Target, a putative addiction module antidote protein from Tessaracoccus sp. MC1627: MTTKKTEKSTPFDAADYLDGIDDVPSYLEIALEESAEDPTAVPRALGVIARSQNMSELARRVGMSRDGLYKALSDQGNPTWSTVLKVTNALGLRFTLHAA

Starting nanobody, numbered sequentially rather than by an antibody scheme: QVQLVESGGGLVQAGGSLRLSCAASGATSSLVFMTWFRQAPGKEREFVAAVMWRGSGTTYLPSVKGRFTISRDNAKNTVYLQMSSLKPEDTAVYYCGGRVRLGGLGVDDIDYWGQGTQVTVSS

Here is the predicted structure of the unmutated complex.
């Protein structure tokens, strides 16, 4: 239950929608840069990407219900590292680490 | 610090077209989104369009989708709003905005604003 649901059944938030595949890698790269200061940046970015894609298909590929994936990647979600890795793999992405 | 300067506003008849420009200067490498908002008299400033400064993603207010196109030219540090099929309801002051991080694109999320350019669409 949140006041947001009773007030905003269809509010437009432009940041929730991406056009084009080029946005996904760039969006995630920026989120990774921000994660040094904000540990929730990458999960939230994945949520934006998931909502812009076929959420049901992504959930199927990672072995979660659609509602479960939606909640895990929401503003209040706390996804496991396993979930993050499954989502990024399903999007055709992988992390690369470099020394600072 | 980023400074934004809009230009290209004016008076146009309904059905006409205008192209707005927003020139950015200063620490422009920090930009993540460049945006256009508009504010009609007596109304709240509302989102119109955004483009990722790094990458190529765009998004639009649904009521302008198909009529307005946002684009960028990073070599000139400039973002554009091509407006076509203009209606009297599009009359407003148009503001360029810059956001330096991911997240929302509401009025309160924008880090830098230009001073605005007036667009008036006559019937």
């Amino acid at each position: 239950m949140t006041t947001k649901k009773t007030e905003k059944s269809t509010p437009f938030d432009a940041a929730d929608y991406l056009d084009g595949i080029d946005d996904v890698p760039s969006y995630l790269e920026i989120a990774l840069e921000e994660s040094a200061e904000d540990p929730t940046a990458v999960p939230r970015a994945l949520g934006v990407i998931a909502r812009s894609q076929n959420m049901s298909e992504l959930a199927r590929r990672v072995g979660m219900s659609r509602d479960g994936l939606y909640k895990a990647l929401s503003d209040q979600g706390n996804p496991t590292w396993s979930t993050v890795l499954k989502v990024t793999n399903a999007l055709g992405l992988r992390f690369t680490l470099h020394a600072a | 610090q980023v400074q934004l300067v809009e230009s290209g506003g004016g008076l146009v008849q309904a059905g006409g077209s205008l192209r707005l420009s927003c020139a950015a200067s200063g620490a422009t490498s920090s930009l993540v989104f460049m945006t256009w908002f508009r504010q009609a008299p007596g109304k709240e400033r509302e989102f119109v369009a955004a483009v990722m400064w790094r990458g190529s993603g765009t998004t639009y207010l649904p009521s302008v989708k198909g009529r307005f196109t946002i684009s960028r030219d990073n070599a000139k540090n400039t973002v554009y709003l091509q407006m076509s099929s203009l209606k009297p309801e599009d009359t407003a002051v148009y503001y360029c905005g810059g956001r330096v991080r991911l997240g929302g694109l509401g009025v309160d999320d924008i880090d830098y604003w230009g001073q605005g350019t007036q667009v008036t669409v006559s019937s």

The site was an acidic stretch of the target with exposed hydrophobic side chains. The nanobody's Val32, Met52, Arg54 and Leu102 gathered around the target's helical Tyr27 and Ile30, while its Phe47, Thr59 and Leu105 met the target's Ala14. No binder was made or tested; all structures and binding effects were computed. Below, mutated residues are the nanobody's and their contact partners are the target's. The baseline is the best design so far.

The first variant had lysine in place of Arg54 and tyrosine in place of Ser56, both in CDR2. Arg54 had rested on Ile30 and formed a salt bridge with Glu33, while Ser56 grazed Asp22 and Asp23. Predicted recognition was far poorer than in the baseline. No reliable pose emerged, leaving the cause open, though a ring may have been too bulky at position 56.

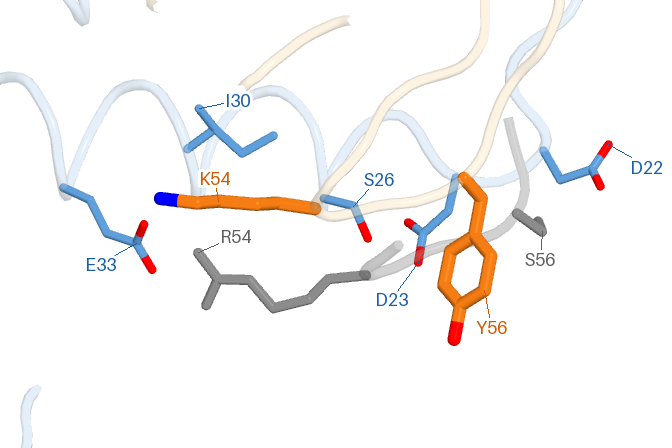
Tyr56 and Lys54 near the target's Asp22, Asp23, Ile30 and Glu33, with old side chains gray, new ones orange and target residues blue. These views use one predicted model apiece and draw its polar contacts as dashes; only those that persist from model to model count as bonds in the text.

Leucine in place of Arg54 was paired with lysine in place of Leu102. This CDR3 leucine had packed against Tyr27, Ile30, Ala31 and Glu34, with a backbone hydrogen bond to Glu34. The variant behaved in the model as a severely compromised binder. It had no settled pose, plausibly because a salt bridge was removed and a charge entered a largely hydrophobic patch.

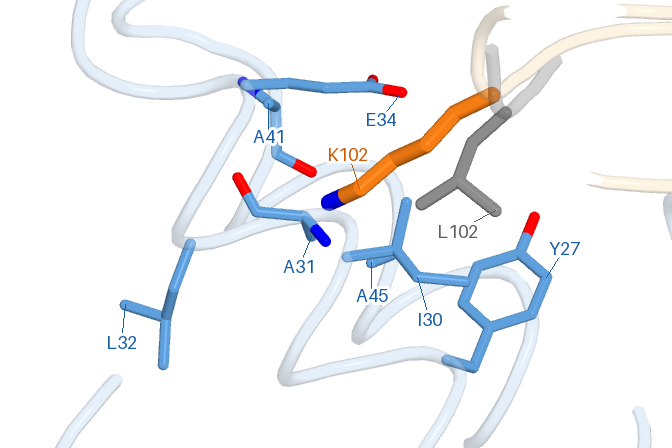
Lys102, overlaid on the baseline pose, near the target's Tyr27, Ile30, Ala31 and Glu34.

Another variant combined lysine in place of Arg54, alanine in place of Gly57 and tryptophan in place of Thr58. Gly57 had lacked a steady partner, and Thr58 only brushed Asp19. The change seemed to help predicted binding, and this became the baseline. The pose shifted: Ala57 met Ile21, while Trp58 lay against Asp19, Gly20 and Asp22 and made backbone-to-backbone hydrogen bonds with the first two. The nanobody's Ser56 and Tyr60 added backbone bonds to Asp22 and Asp19. Pairing with this target strand probably outweighed the loss of the Glu33 salt bridge and of framework packing on Phe12.

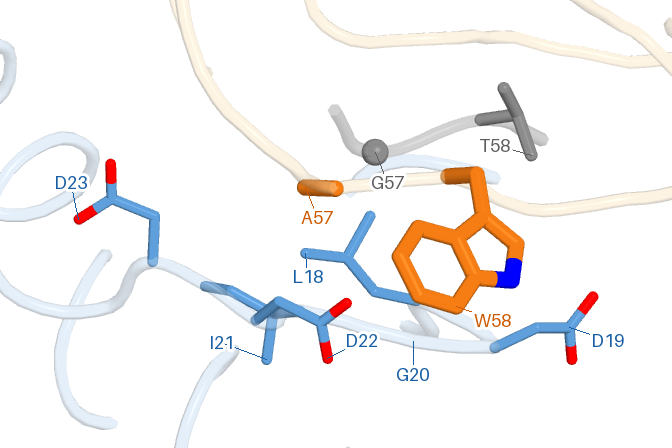
Trp58 and Ala57 beside the target's Leu18 to Asp23.

In CDR3, tyrosines in place of Leu102 and Leu105 accompanied serine in place of Gly104. Leu102 had held its helical patch, Gly104 skimmed Asp13 and Ala15, and Leu105 covered Ala14 and Ala15 with a backbone bond to Asp13. Computed recognition was much poorer. No dependable pose remained, perhaps because the larger residues crowded the loop.

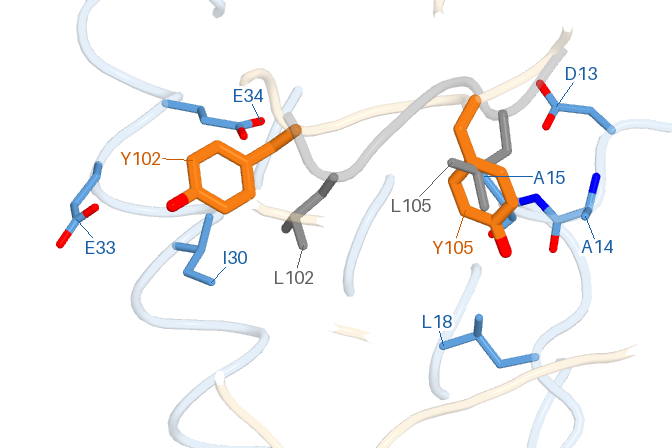
Tyr102 and Tyr105, overlaid on the baseline pose, near the target's Ala14, Ala15, Ile30 and Glu34.

Phenylalanine in place of Leu102 was then tried alone, at the contact with Tyr27, Ile30, Ala31 and Glu34. The variant was modelled as a badly compromised binder. No trustworthy pose was found. Since both residues are hydrophobic, the patch apparently needed leucine's smaller, branched shape.

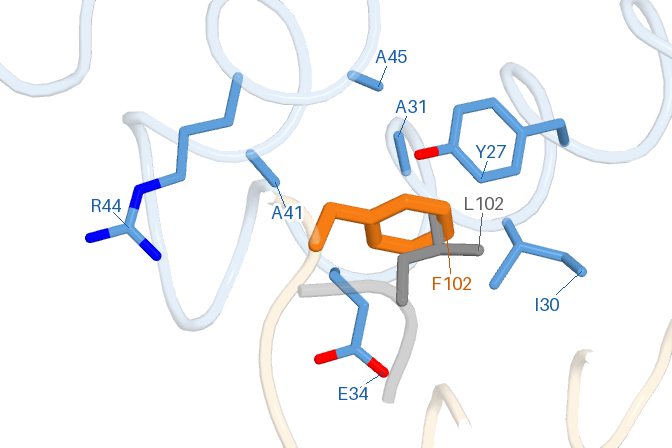
Phe102 near the target's Tyr27, Ile30, Ala31 and Glu34.

Phenylalanine in place of Leu102 recurred with arginine in place of Phe33, a CDR1 residue touching Leu18, and methionine in place of Leu105, which covered Ala14 and Ala15. The change seemed to hurt predicted binding greatly. The pose was unresolved, and Phe102 alone could account for that, so little was learned about the other mutations.

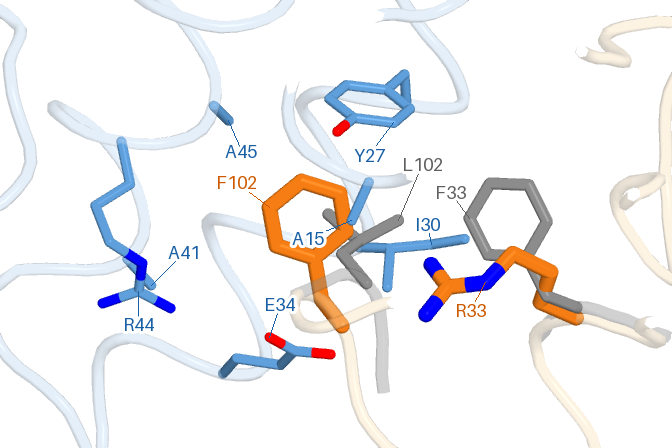
Phe102 and Arg33, overlaid on the baseline pose, with the target's Tyr27, Ile30 and Glu34.

Threonine in place of Ser56 came with valine in place of Thr59 and methionine in place of Asp108. Ser56 had hydrogen-bonded to Asp22, Thr59 packed against Ala14 and Leu18 and bonded to the Tyr17 backbone, and Asp108 had no lasting contact. Predicted recognition fell far below the baseline. No clear pose formed. Valine lacks threonine's hydroxyl, so losing the Tyr17 bond was one possible cause.

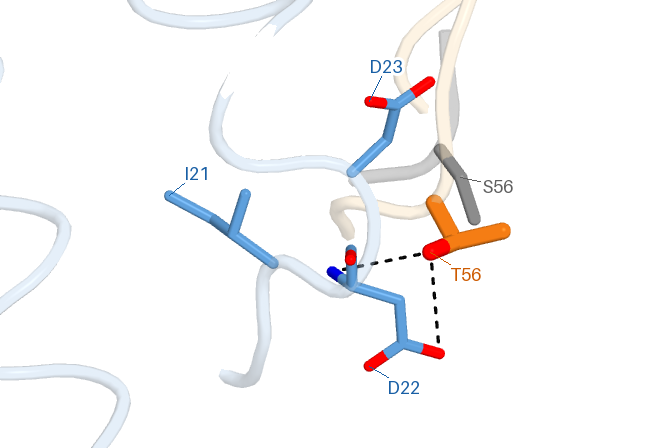
Thr56 beside the target's Ile21, Asp22 and Asp23.

Glycine in place of Ala57 and threonine in place of Trp58 restored two original residues at the contact with Asp19 through Asp22, alongside glutamate in place of Asp108. The variant behaved computationally as a compromised binder. The pose moved, Gly57 hardly reached the strand, and Thr58 kept only the Asp19 backbone bond. The backbone bonds from the nanobody's Ser56 to Asp22 and Tyr60 to Asp19 disappeared, although other hydrogen bonds formed. With Glu108 making no steady contact, Ala57 and Trp58 together appeared to support the pairing.

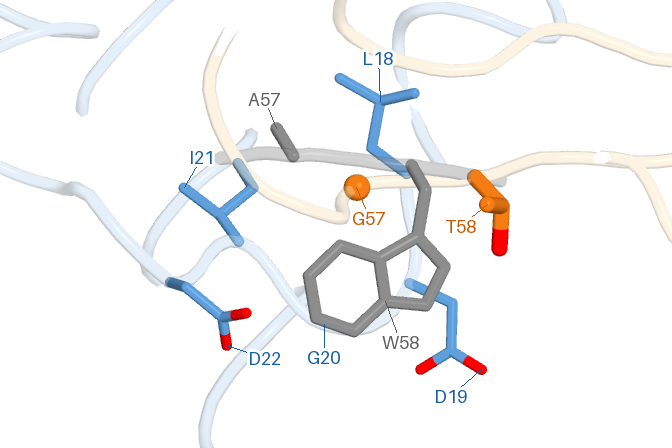
Thr58 and Gly57 along the target's Leu18 to Asp22.

Asparagine in place of Val100, which lightly touched Glu34, was combined with arginine in place of Leu105, the cover for Ala14 and Ala15. The change seemed very harmful to predicted binding. No credible pose resulted. Both mutations made hydrophobic positions polar, and arginine may have been a poor partner for two alanines.

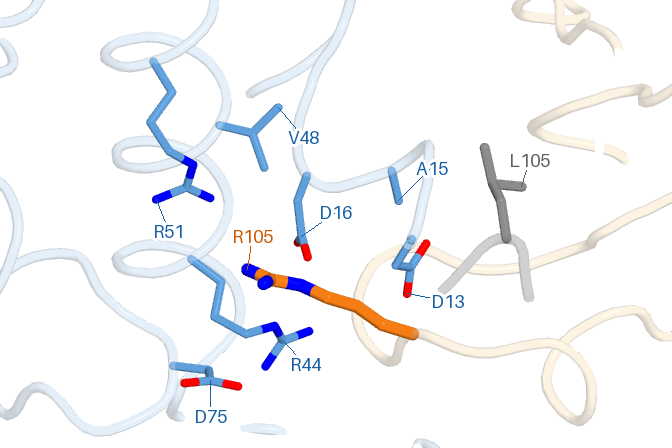
Arg105, overlaid on the baseline pose, near the target's Asp13, Ala15, Asp16 and Arg44.

Arginine in place of Gly103 altered a CDR3 residue that had only grazed Ala15. Predicted recognition was improved, and the variant became the baseline. Arg103 packed against the target's Arg44, despite their like charges. Arginines can stack their flat guanidinium groups, and the acidic surroundings may have offset the repulsion, but the contacts did not fully explain the gain.

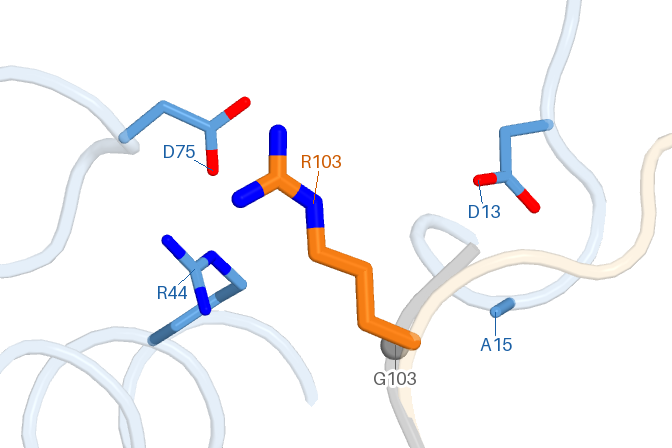
Arg103 with the target's Asp13, Ala15, Arg44 and Asp75.

Asparagine in place of Ser56 changed a residue that lay against Asp22 and paired with the backbones of Asp22 and Asp23. The variant behaved in prediction as a binder about equivalent to the baseline, which was retained. Asn56 preserved these contacts and added a hydrogen bond to Asp22. On an exposed edge, that bond may merely have replaced one with water.

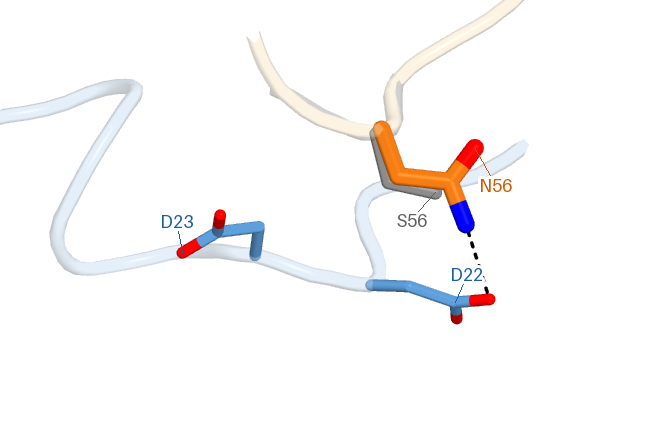
Asn56 beside the target's Asp22 and Asp23.

Tryptophan in place of Ser56 probed the same contact with Asp22 and Asp23. The change seemed to hurt modelled binding severely. The pose shifted, and Trp56 reached Asp23, Ser26 and Ile30 but lost the Asp23 backbone bond. As suspected with tyrosine, bulk here probably disturbed the strand pairing.

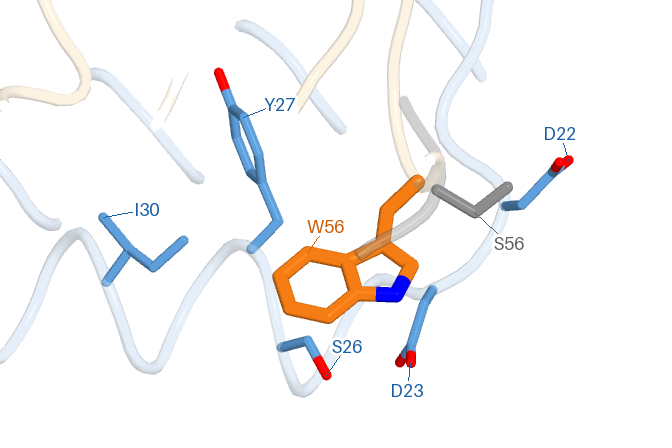
Trp56 near the target's Asp22, Asp23, Ser26, Tyr27 and Ile30.

Aspartate in place of Thr59 accompanied tyrosine in place of Gly104. Thr59 had engaged Ala14, Tyr17 and Leu18, and Gly104 made a backbone bond to Asp13. Computed recognition was far poorer. The pose was uncertain; either a new negative charge against an acidic target or a ring crowding Asp13 could have been responsible.

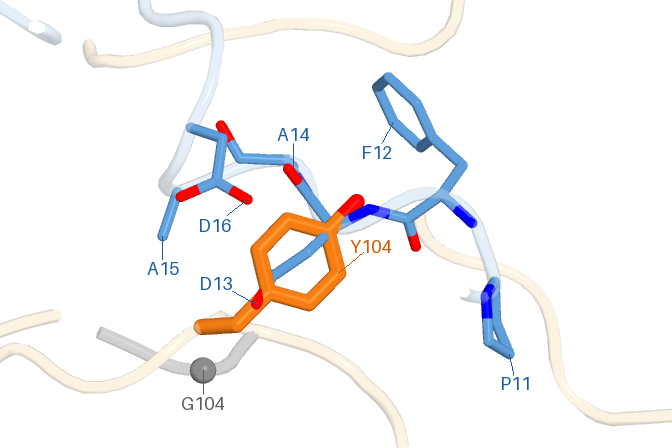
Tyr104, overlaid on the baseline pose, beside the target's Pro11 to Asp16.

Asparagine in place of Ser56, beside Asp22, returned with phenylalanines in place of Leu105 and Gly106. Leu105 had covered Ala14 and Ala15, while Gly106 skirted Asp13. The variant was modelled as a severely compromised binder. It adopted no reliable pose. Because Asn56 alone had been neutral, suspicion fell on one or both rings.

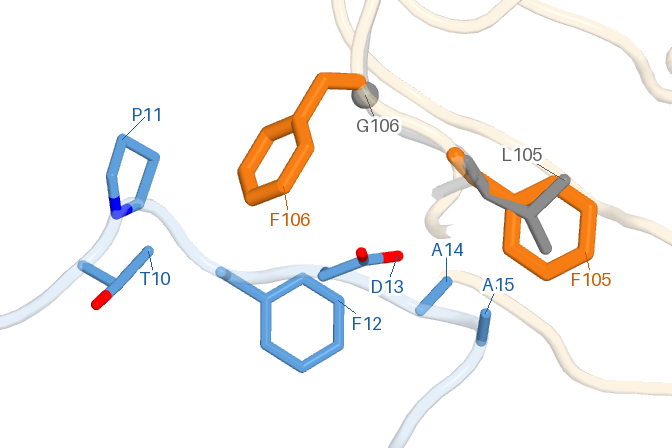
Phe105 and Phe106, overlaid on the baseline pose, beside the target's Thr10 to Ala15.

Glycine in place of Phe33 was joined by histidine in place of Arg101. Phe33 had touched Leu18, and Arg101, in CDR3, lay against Glu34 and formed a salt bridge with Glu37. The change seemed to hurt predicted binding badly. No pose was dependable. Glycine offers no side chain for packing and histidine is short and mostly uncharged, so either loss might have mattered.

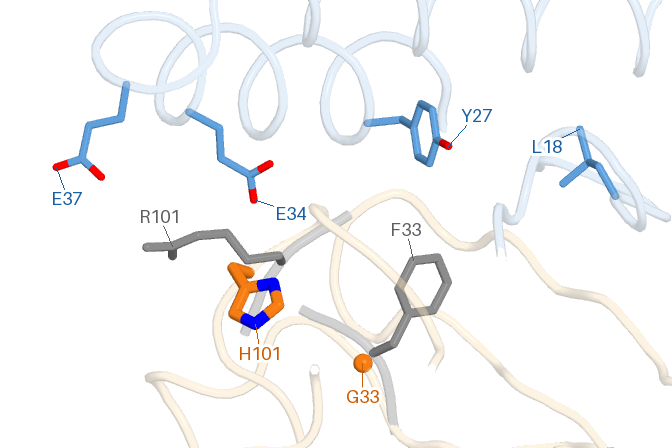
His101 and Gly33 with the target's Leu18, Tyr27, Glu34 and Glu37.

Leucine in place of Val100, at the fringe of Glu34, was paired with phenylalanine in place of Leu105, over Ala14 and Ala15. Predicted recognition was improved, making this the baseline. Both positions kept their partners, while the nanobody's Phe33 moved from Leu18 to Tyr27 and its Met52 from Ile30 to Ser26. Subtle repacking may have helped, though neither mutation could be credited separately. Phe105 being acceptable here pointed to Phe106 as the earlier problem.

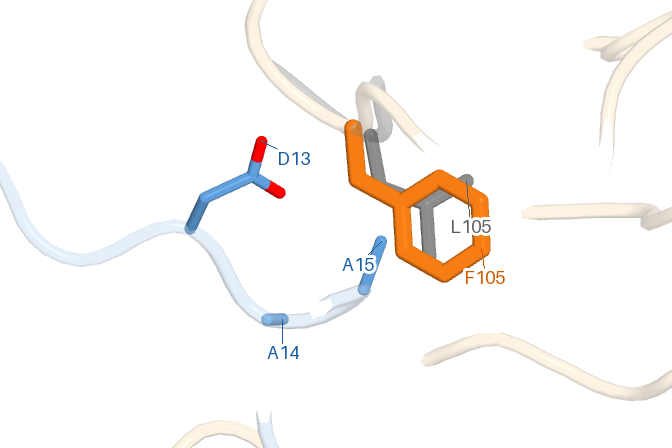
Phe105 with the target's Asp13, Ala14 and Ala15.

Leucine in place of Ala57, which touched Ile21, came with glycine in place of Arg101, the partner of Glu34 and Glu37. The variant behaved computationally as a greatly compromised binder. No convincing pose emerged. The salt bridge was again removed, and leucine may also have overfilled the space beside Ile21.

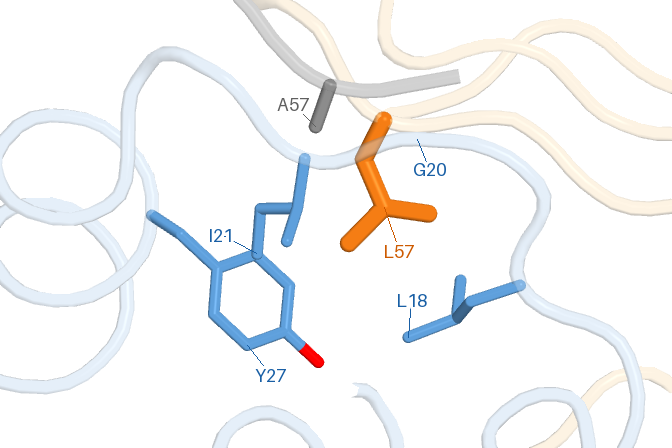
Leu57 near the target's Leu18, Gly20, Ile21 and Tyr27.

Threonine in place of Trp58 and glycine in place of Arg103 reverted the residues lying on the Asp19 strand and on Arg44. The change seemed to hurt predicted binding greatly. Thr58 kept only its Asp19 backbone bond, Gly103 scarcely reached Ala15, and the nanobody's Ser56 lost its packing and backbone bond with Asp22. This echoed the earlier reversal and suggested that Trp58 steadied its neighbours, although losing Arg103 probably contributed.

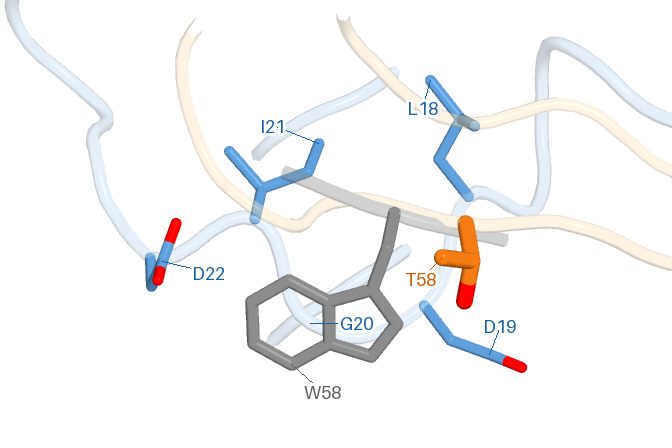
Thr58 along the target's Leu18 to Asp22.

Serines were put in place of Gly55, which brushed Asp23, and Ala57, which rested on Ile21. Predicted recognition was far poorer than in the baseline. No stable pose was identified. The CDR2 turn may have needed glycine's flexibility, or a hydroxyl may have suited Ile21 less well than a methyl group.

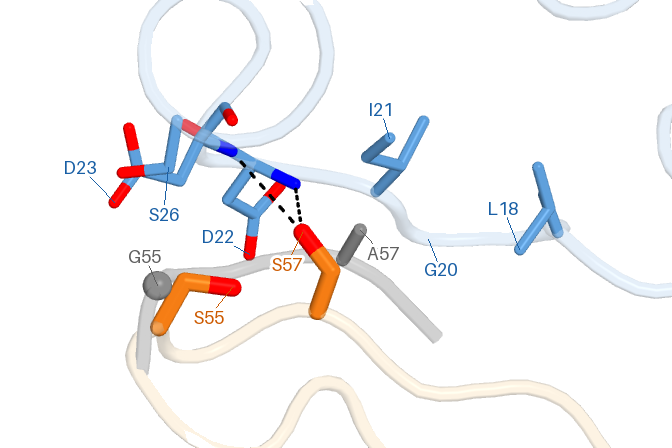
Ser57 and Ser55 near the target's Leu18, Ile21, Asp22 and Asp23.

The best design overall carried Lys54, Ala57, Trp58, Leu100, Arg103 and Phe105. Its predicted binding was far better than that of the starting nanobody, with moderate confidence in the interface.

Its sequence: QVQLVESGGGLVQAGGSLRLSCAASGATSSLVFMTWFRQAPGKEREFVAAVMWKGSAWTYLPSVKGRFTISRDNAKNTVYLQMSSLKPEDTAVYYCGGRLRLRGFGVDDIDYWGQGTQVTVSS

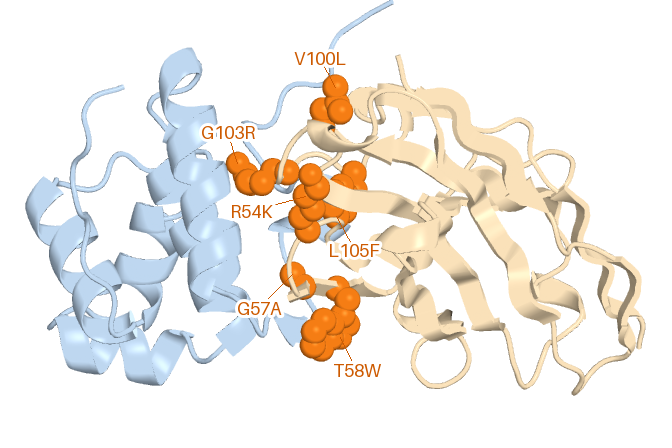
The final complex, with the target pale blue, the nanobody pale orange and side chains differing from the start as orange spheres.

The predictions favored a binder whose CDR2 paired with the target's backbone from Asp19 to Asp23. That meant a small polar residue at 56, alanine at 57 against Ile21, tryptophan at 58 over the strand, and threonine at 59 between Ala14 and Leu18. In CDR3, they favored leucine at 102 against Tyr27, Ile30, Ala31 and Glu34, arginines at 101 and 103 facing Glu37 and Arg44, and a hydrophobic residue at 105 over Ala14 and Ala15, best as phenylalanine together with Leu100. The salt bridge to the target's Glu33 was dispensable once the strand was engaged.

The clearest things to avoid, each isolated by a single mutation, were tryptophan at 56 and phenylalanine at 102. On the weaker evidence of combined mutations, the predictions also disfavored charge at 59, 102 or 105, loss of the nanobody's Phe33 or Arg101, and side chains in place of its glycines at 55, 104 and 106.